# Designing a nanobody against a YchJ-like protein

The target is the YchJ-like middle NTF2-like domain-containing protein from Pseudoalteromonas.

Target sequence: MCHCGLPQPFADCCGRFVSRAIDAPDAQSLMRSRYSAFCEQAIDYLCFTCSEKALEQNPREEVAEFAQAAHFVRLHIMDYEPGDALAYVEFKAFYIIADTLHCIHERSQFIQQHHQWKYDSGQLFEAADVKLRRNDPCPCLSGNKFKKCCMS

Starting nanobody, numbered sequentially along the chain: QVQLVESGGGLVQAGGSLRLSCAASGFTHFPIGDHWYRQAPGKEREWVAAILSITGKTHYADSVKGRFTISRDNAKNTVYLQMNSLKPEDTAVYYCNVKTMIGMFQREDYWGQGTQVTVSA

All structures and outcomes here are computed predictions, with no laboratory measurement behind them.

## 1. G103A

Where does the G103A mutant land relative to the starting sequence?

Result: Below it, by prediction. Alanine adds a methyl group and restricts the backbone in the binder's CDR3. Neither version docks reliably, so contacts cannot explain the drop.

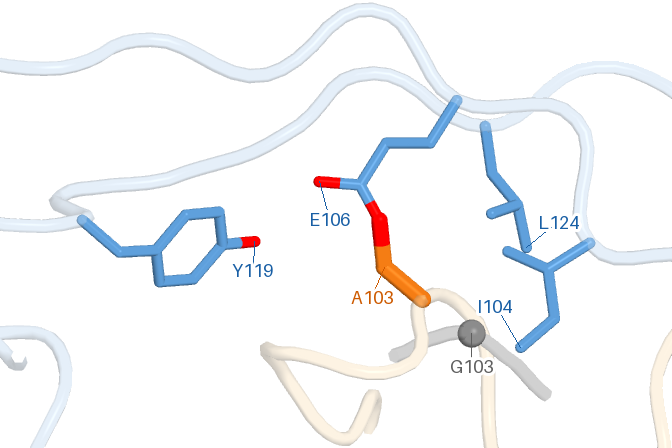
G103A near target I104, E106, Y119 and L124, with the old side chain gray, the new one orange and target residues blue. Only one of the repeated predictions is pictured each time, with dashes for its possible hydrogen bonds; the description keeps to bonds found in a majority of the models.

## 2. F30I

Is there any predicted binding benefit from F30I?

Result: None; it is a liability. A branched side chain replaces an aromatic ring in the binder's CDR1, and the placement stays uncertain.

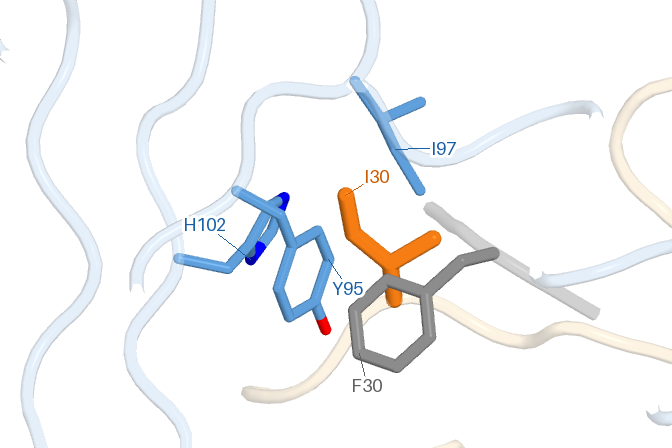
F30I with target Y95, I97 and H102.

## 3. L52V and G103D

Do L52V and G103D leave predicted binding intact?

Result: No, they impair it. The pair shortens a CDR2 side chain and adds a negative charge to CDR3. No dependable pose emerges, and neither substitution can be singled out.

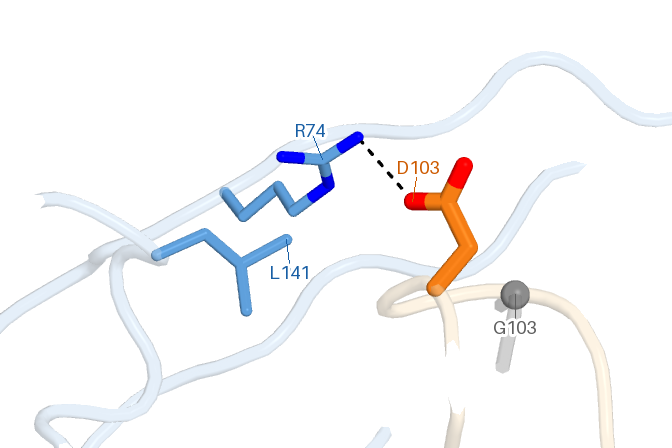
G103D with target R74 and L141, the old binder laid onto the new pose.

## 4. H29Y

Where does the H29Y mutant land relative to the parent sequence?

Result: Below it in the prediction. The larger ring in CDR1 leaves the docking unresolved, so the cause is unclear.

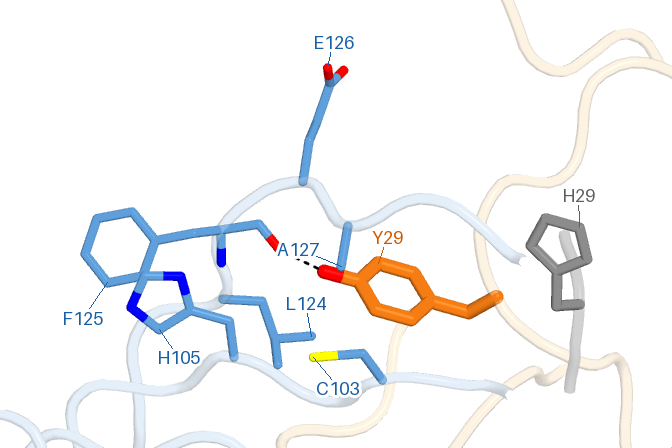
H29Y with target H105, L124, F125 and E126, the old binder laid onto the new pose.

## 5. L52I

Does L52I bring any predicted binding benefit?

Result: No, it is a handicap. Isoleucine keeps the size of this CDR2 leucine but branches nearer the backbone. Again there are no trustworthy contacts to compare.

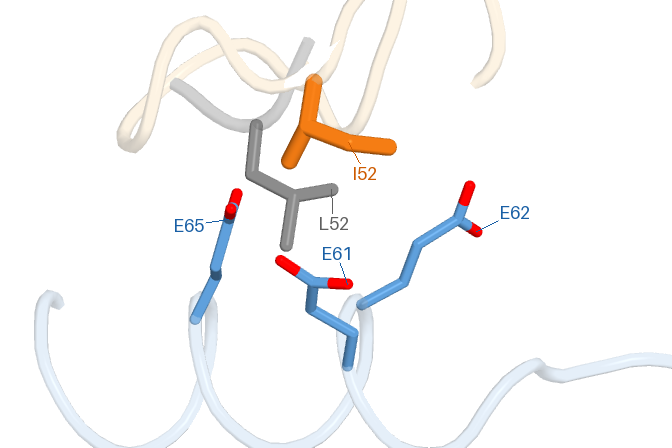
L52I with target E61, E62 and E65.

## 6. L52V and K99R

Does predicted binding hold up with L52V and K99R?

Result: No, it weakens. A smaller CDR2 side chain comes with a bulkier positive one in CDR3. The pose remains unsettled and their effects cannot be separated, so the starting sequence is still the parent.

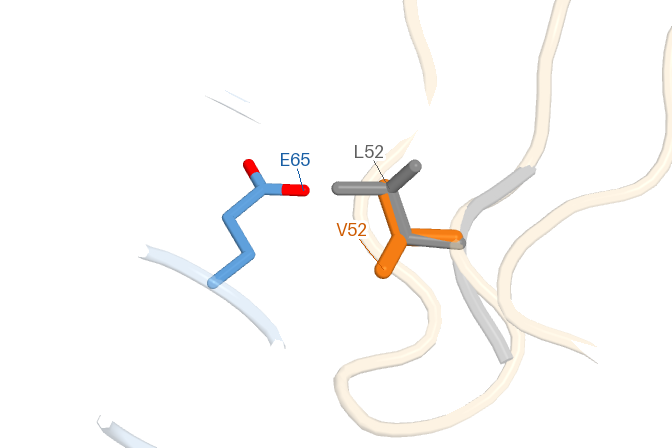
L52V with target E65, the old binder laid onto the new pose.

## 7. I54K

Where does the I54K mutant land relative to the parent sequence?

Result: Far above it, by prediction, and it becomes the new parent sequence. The binder now has a credible pose. K54, in CDR2, hydrogen-bonds through its backbone to target E65 and rests against target Q68 and A69.

Lysine may suit this polar, acidic helix better than the hydrophobic isoleucine, although it forms no salt bridge in the model.

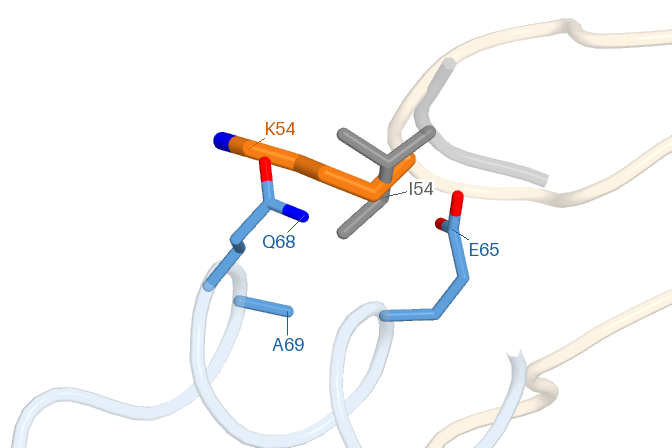
I54K with target E65, Q68 and A69.

## 8. F105V

Is any binding benefit expected from F105V?

Result: None; it is a liability. The binder's F105, in CDR3, touches target C50, A54, N58, V63 and Y119. Valine keeps the backbone hydrogen bond to N58, but its side chain reaches only Y119, probably leaving the pocket underfilled. Binder Q106 also loses its hydrogen bond to target E106, while binder K54 moves against target E65.

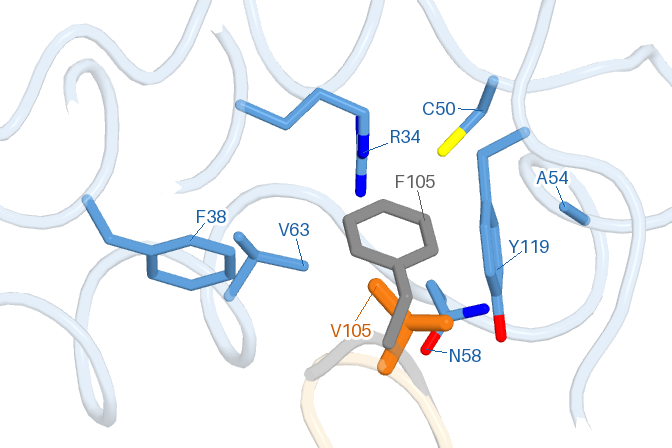
F105V with target C50, A54, N58, V63 and Y119.

## 9. F30S

Does F30S leave predicted binding intact?

Result: No, it impairs it severely. The binder's F30 lies against a hydrophobic patch of target F66, A69 and I97. With serine, the reliable pose disappears. A small polar side chain cannot cover such a patch, which suggests that the ring is an anchor.

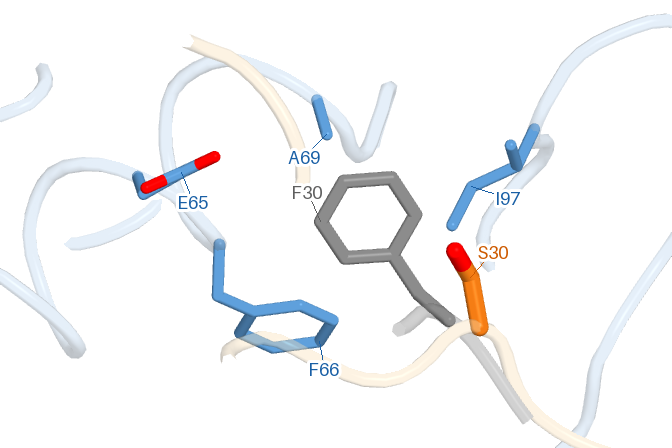
F30S with target E65, F66, A69 and I97.

## 10. T55S

Where does the T55S mutant land relative to the parent sequence?

Result: On par in the prediction, and the parent stays. The binder's T55, in CDR2, hydrogen-bonds to target E65 through both backbone and hydroxyl. Serine keeps these bonds and gives up only some packing against E65, so the methyl group seems dispensable.

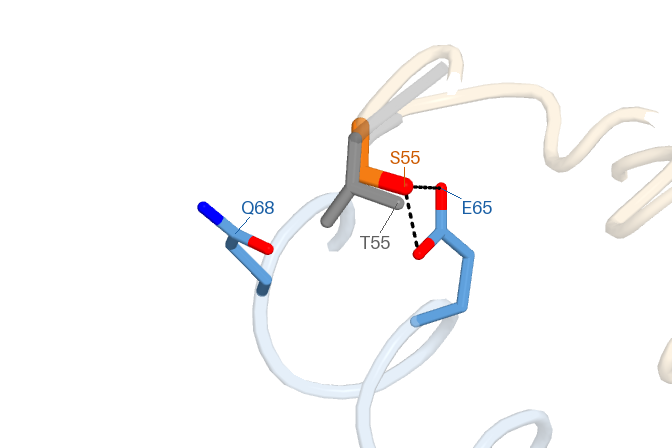
T55S with target E65 and Q68.

## 11. L52E and R107N

Do L52E and R107N offer any predicted binding benefit?

Result: None; together they are a major liability. Binder L52 sits against target E61 and E65. Binder R107, in CDR3, forms a salt bridge with target E62, hydrogen-bonds to the backbone of Q57 and touches P59.

The mutant no longer docks convincingly. Placing an acid among acids and removing the salt bridge could each hurt, but their shares are unknown.

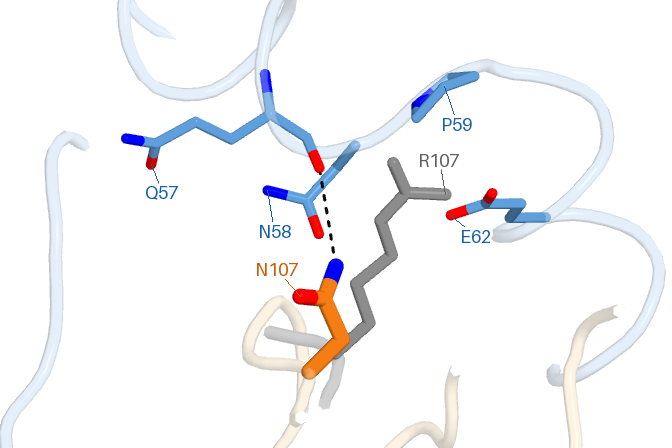
R107N with target Q57, N58, P59 and E62.

## 12. L52R

Does predicted binding survive L52R?

Result: No, it falls sharply. A positive charge might seem to suit target E61 and E65, which the binder's leucine touches, yet the pose becomes unreliable. Fit may matter more than charge here, with arginine too long for the space.

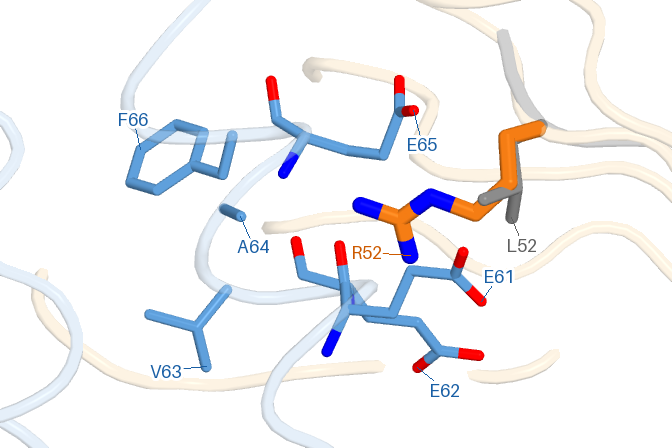
L52R with target E61, E62 and E65, the mutant laid onto the earlier design's pose.

## 13. K54R

Where does the K54R mutant land relative to the parent sequence?

Result: Below it, by prediction. Arginine keeps the lysine's contacts and adds packing and a salt bridge with target E65, plus a hydrogen bond to target Q68. However, binder L52 and T55 stop packing against E65, and binder Q106 loses its bond to target E106. The local gains may come at the expense of the wider fit.

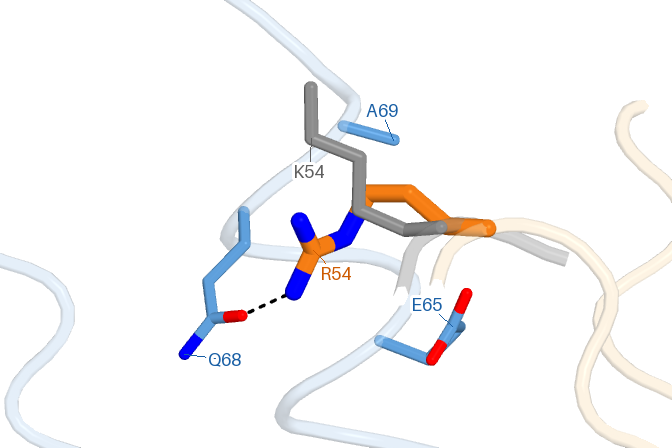
K54R with target E65, Q68 and A69.

## 14. I102V

Is there any predicted binding benefit from I102V?

Result: Yes, and the mutant becomes the parent sequence. Both side chains at this CDR3 position touch target L124, so the contacts do not explain the gain. The smaller valine may sit more comfortably.

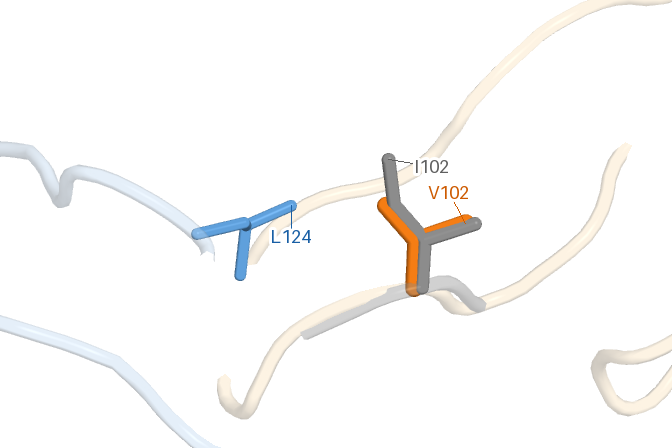
I102V with target L124.

## 15. L52F

Does L52F leave predicted binding intact?

Result: No, it impairs it. Phenylalanine touches target E61 and E65, as the binder's leucine does, and also reaches E62. The extra contact does not pay off, perhaps because a bulky ring fits poorly among these glutamates.

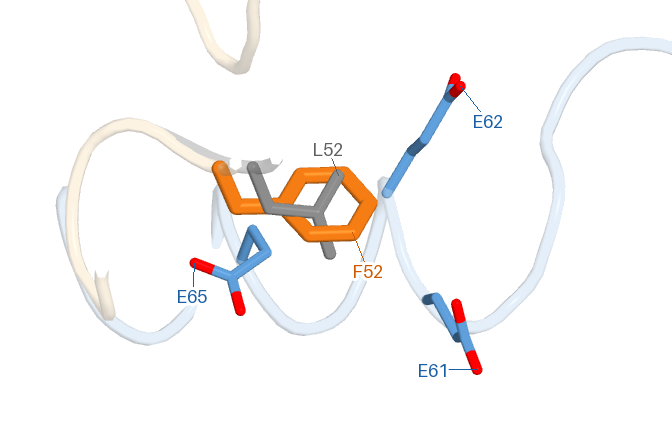
L52F with target E61, E62 and E65.

## 16. V102Y

Where does the V102Y mutant land relative to the parent sequence?

Result: Far below it in the prediction. Tyrosine still touches target L124, and binder K57 gains a salt bridge with target E61, but binder Q106 loses its hydrogen bond to target E106. Valine does better than isoleucine and much better than tyrosine, which suggests that room here is limited.

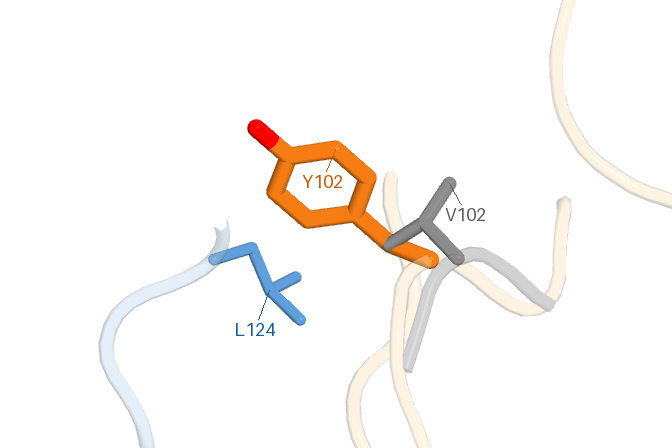
V102Y with target L124.

## 17. T55S and M101Q

Do T55S and M101Q bring any predicted binding benefit?

Result: Yes, and both enter the parent sequence. Binder S55 keeps the hydrogen bonds to target E65, and Q101, in CDR3, touches target F66 as methionine does. Nearby, binder M104 gains contact with target A93, and binder F105 with target F38 and L46, suggesting a more snugly seated loop.

T55S alone is neutral on an earlier parent, which points toward M101Q, but that substitution is never tested by itself.

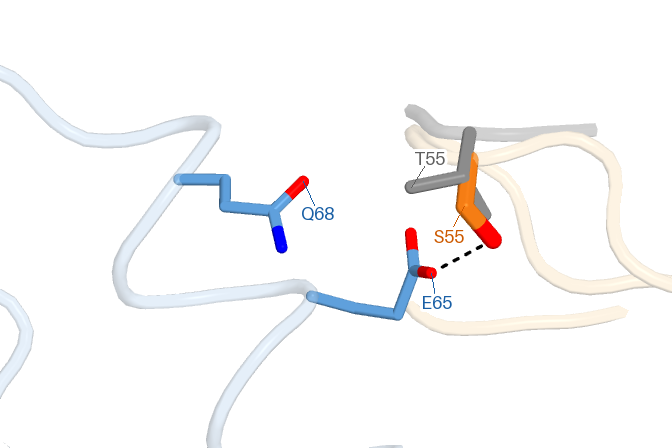
T55S with target E65 and Q68.

## 18. S55D

Does S55D leave predicted binding intact?

Result: No, it impairs it greatly. Aspartate loses the serine's hydrogen bonds to target E65 and holds no lasting contact, probably because the two acids repel. Binder K54 trades its bond to E65 for one to the backbone of target Q68. Binder F30 leaves target F66, and binder I32 shifts from target E62 to E65, so the disturbance reaches CDR1.

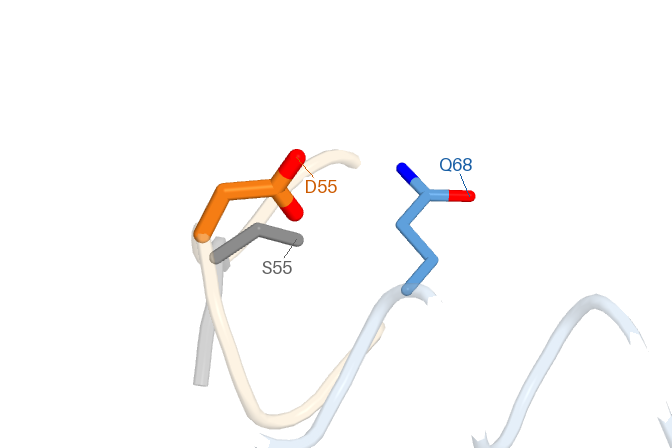
S55D with target Q68, the old binder laid onto the new pose.

## The resulting design

The best design is mutant 17, carrying I54K, T55S, M101Q and I102V. It is predicted to bind far better than the starting sequence, with a confidently modelled interface.

Final sequence: QVQLVESGGGLVQAGGSLRLSCAASGFTHFPIGDHWYRQAPGKEREWVAAILSKSGKTHYADSVKGRFTISRDNAKNTVYLQMNSLKPEDTAVYYCNVKTQVGMFQREDYWGQGTQVTVSA

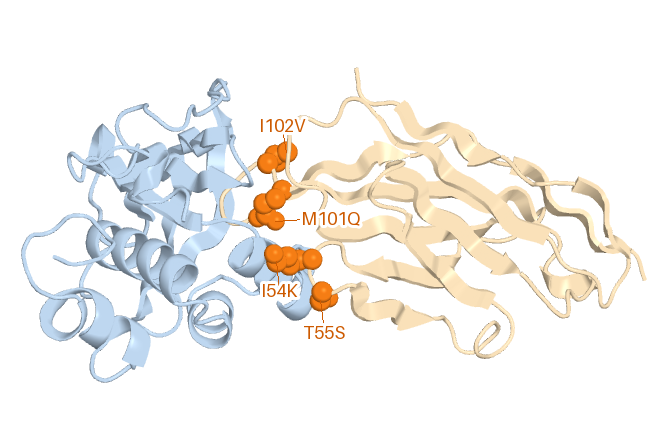
The whole final complex, with the target pale blue, the binder pale orange and side chains that differ from the start as orange spheres.

## What this target wants from a binder

The predictions favor hydrophobic anchors. Binder F30 covers target F66, A69 and I97, while binder F105 fills a pocket lined by target F38, L46, C50, A54, V63 and Y119. Binder M104, never varied here, nestles among target Y35, F38, F72, F91, A93 and I104.

Along the target's acidic helix, they favor leucine at binder position 52, lysine at 54 and a small hydroxyl side chain at 55 to bond with target E65. Binder H59 and R107 supply polar partners for target E61 and E62. In CDR3, the models also favor a compact valine at 102 against target L124, accept glutamine at 101, and keep binder Q106 bonded to target E106, a link lost in several weaker mutants.

The predictions argue against shrinking the aromatic anchors, adding bulk at binder positions 52 and 102, and placing an acid beside target E65. A new salt bridge is no guarantee of better predicted binding when contacts elsewhere give way.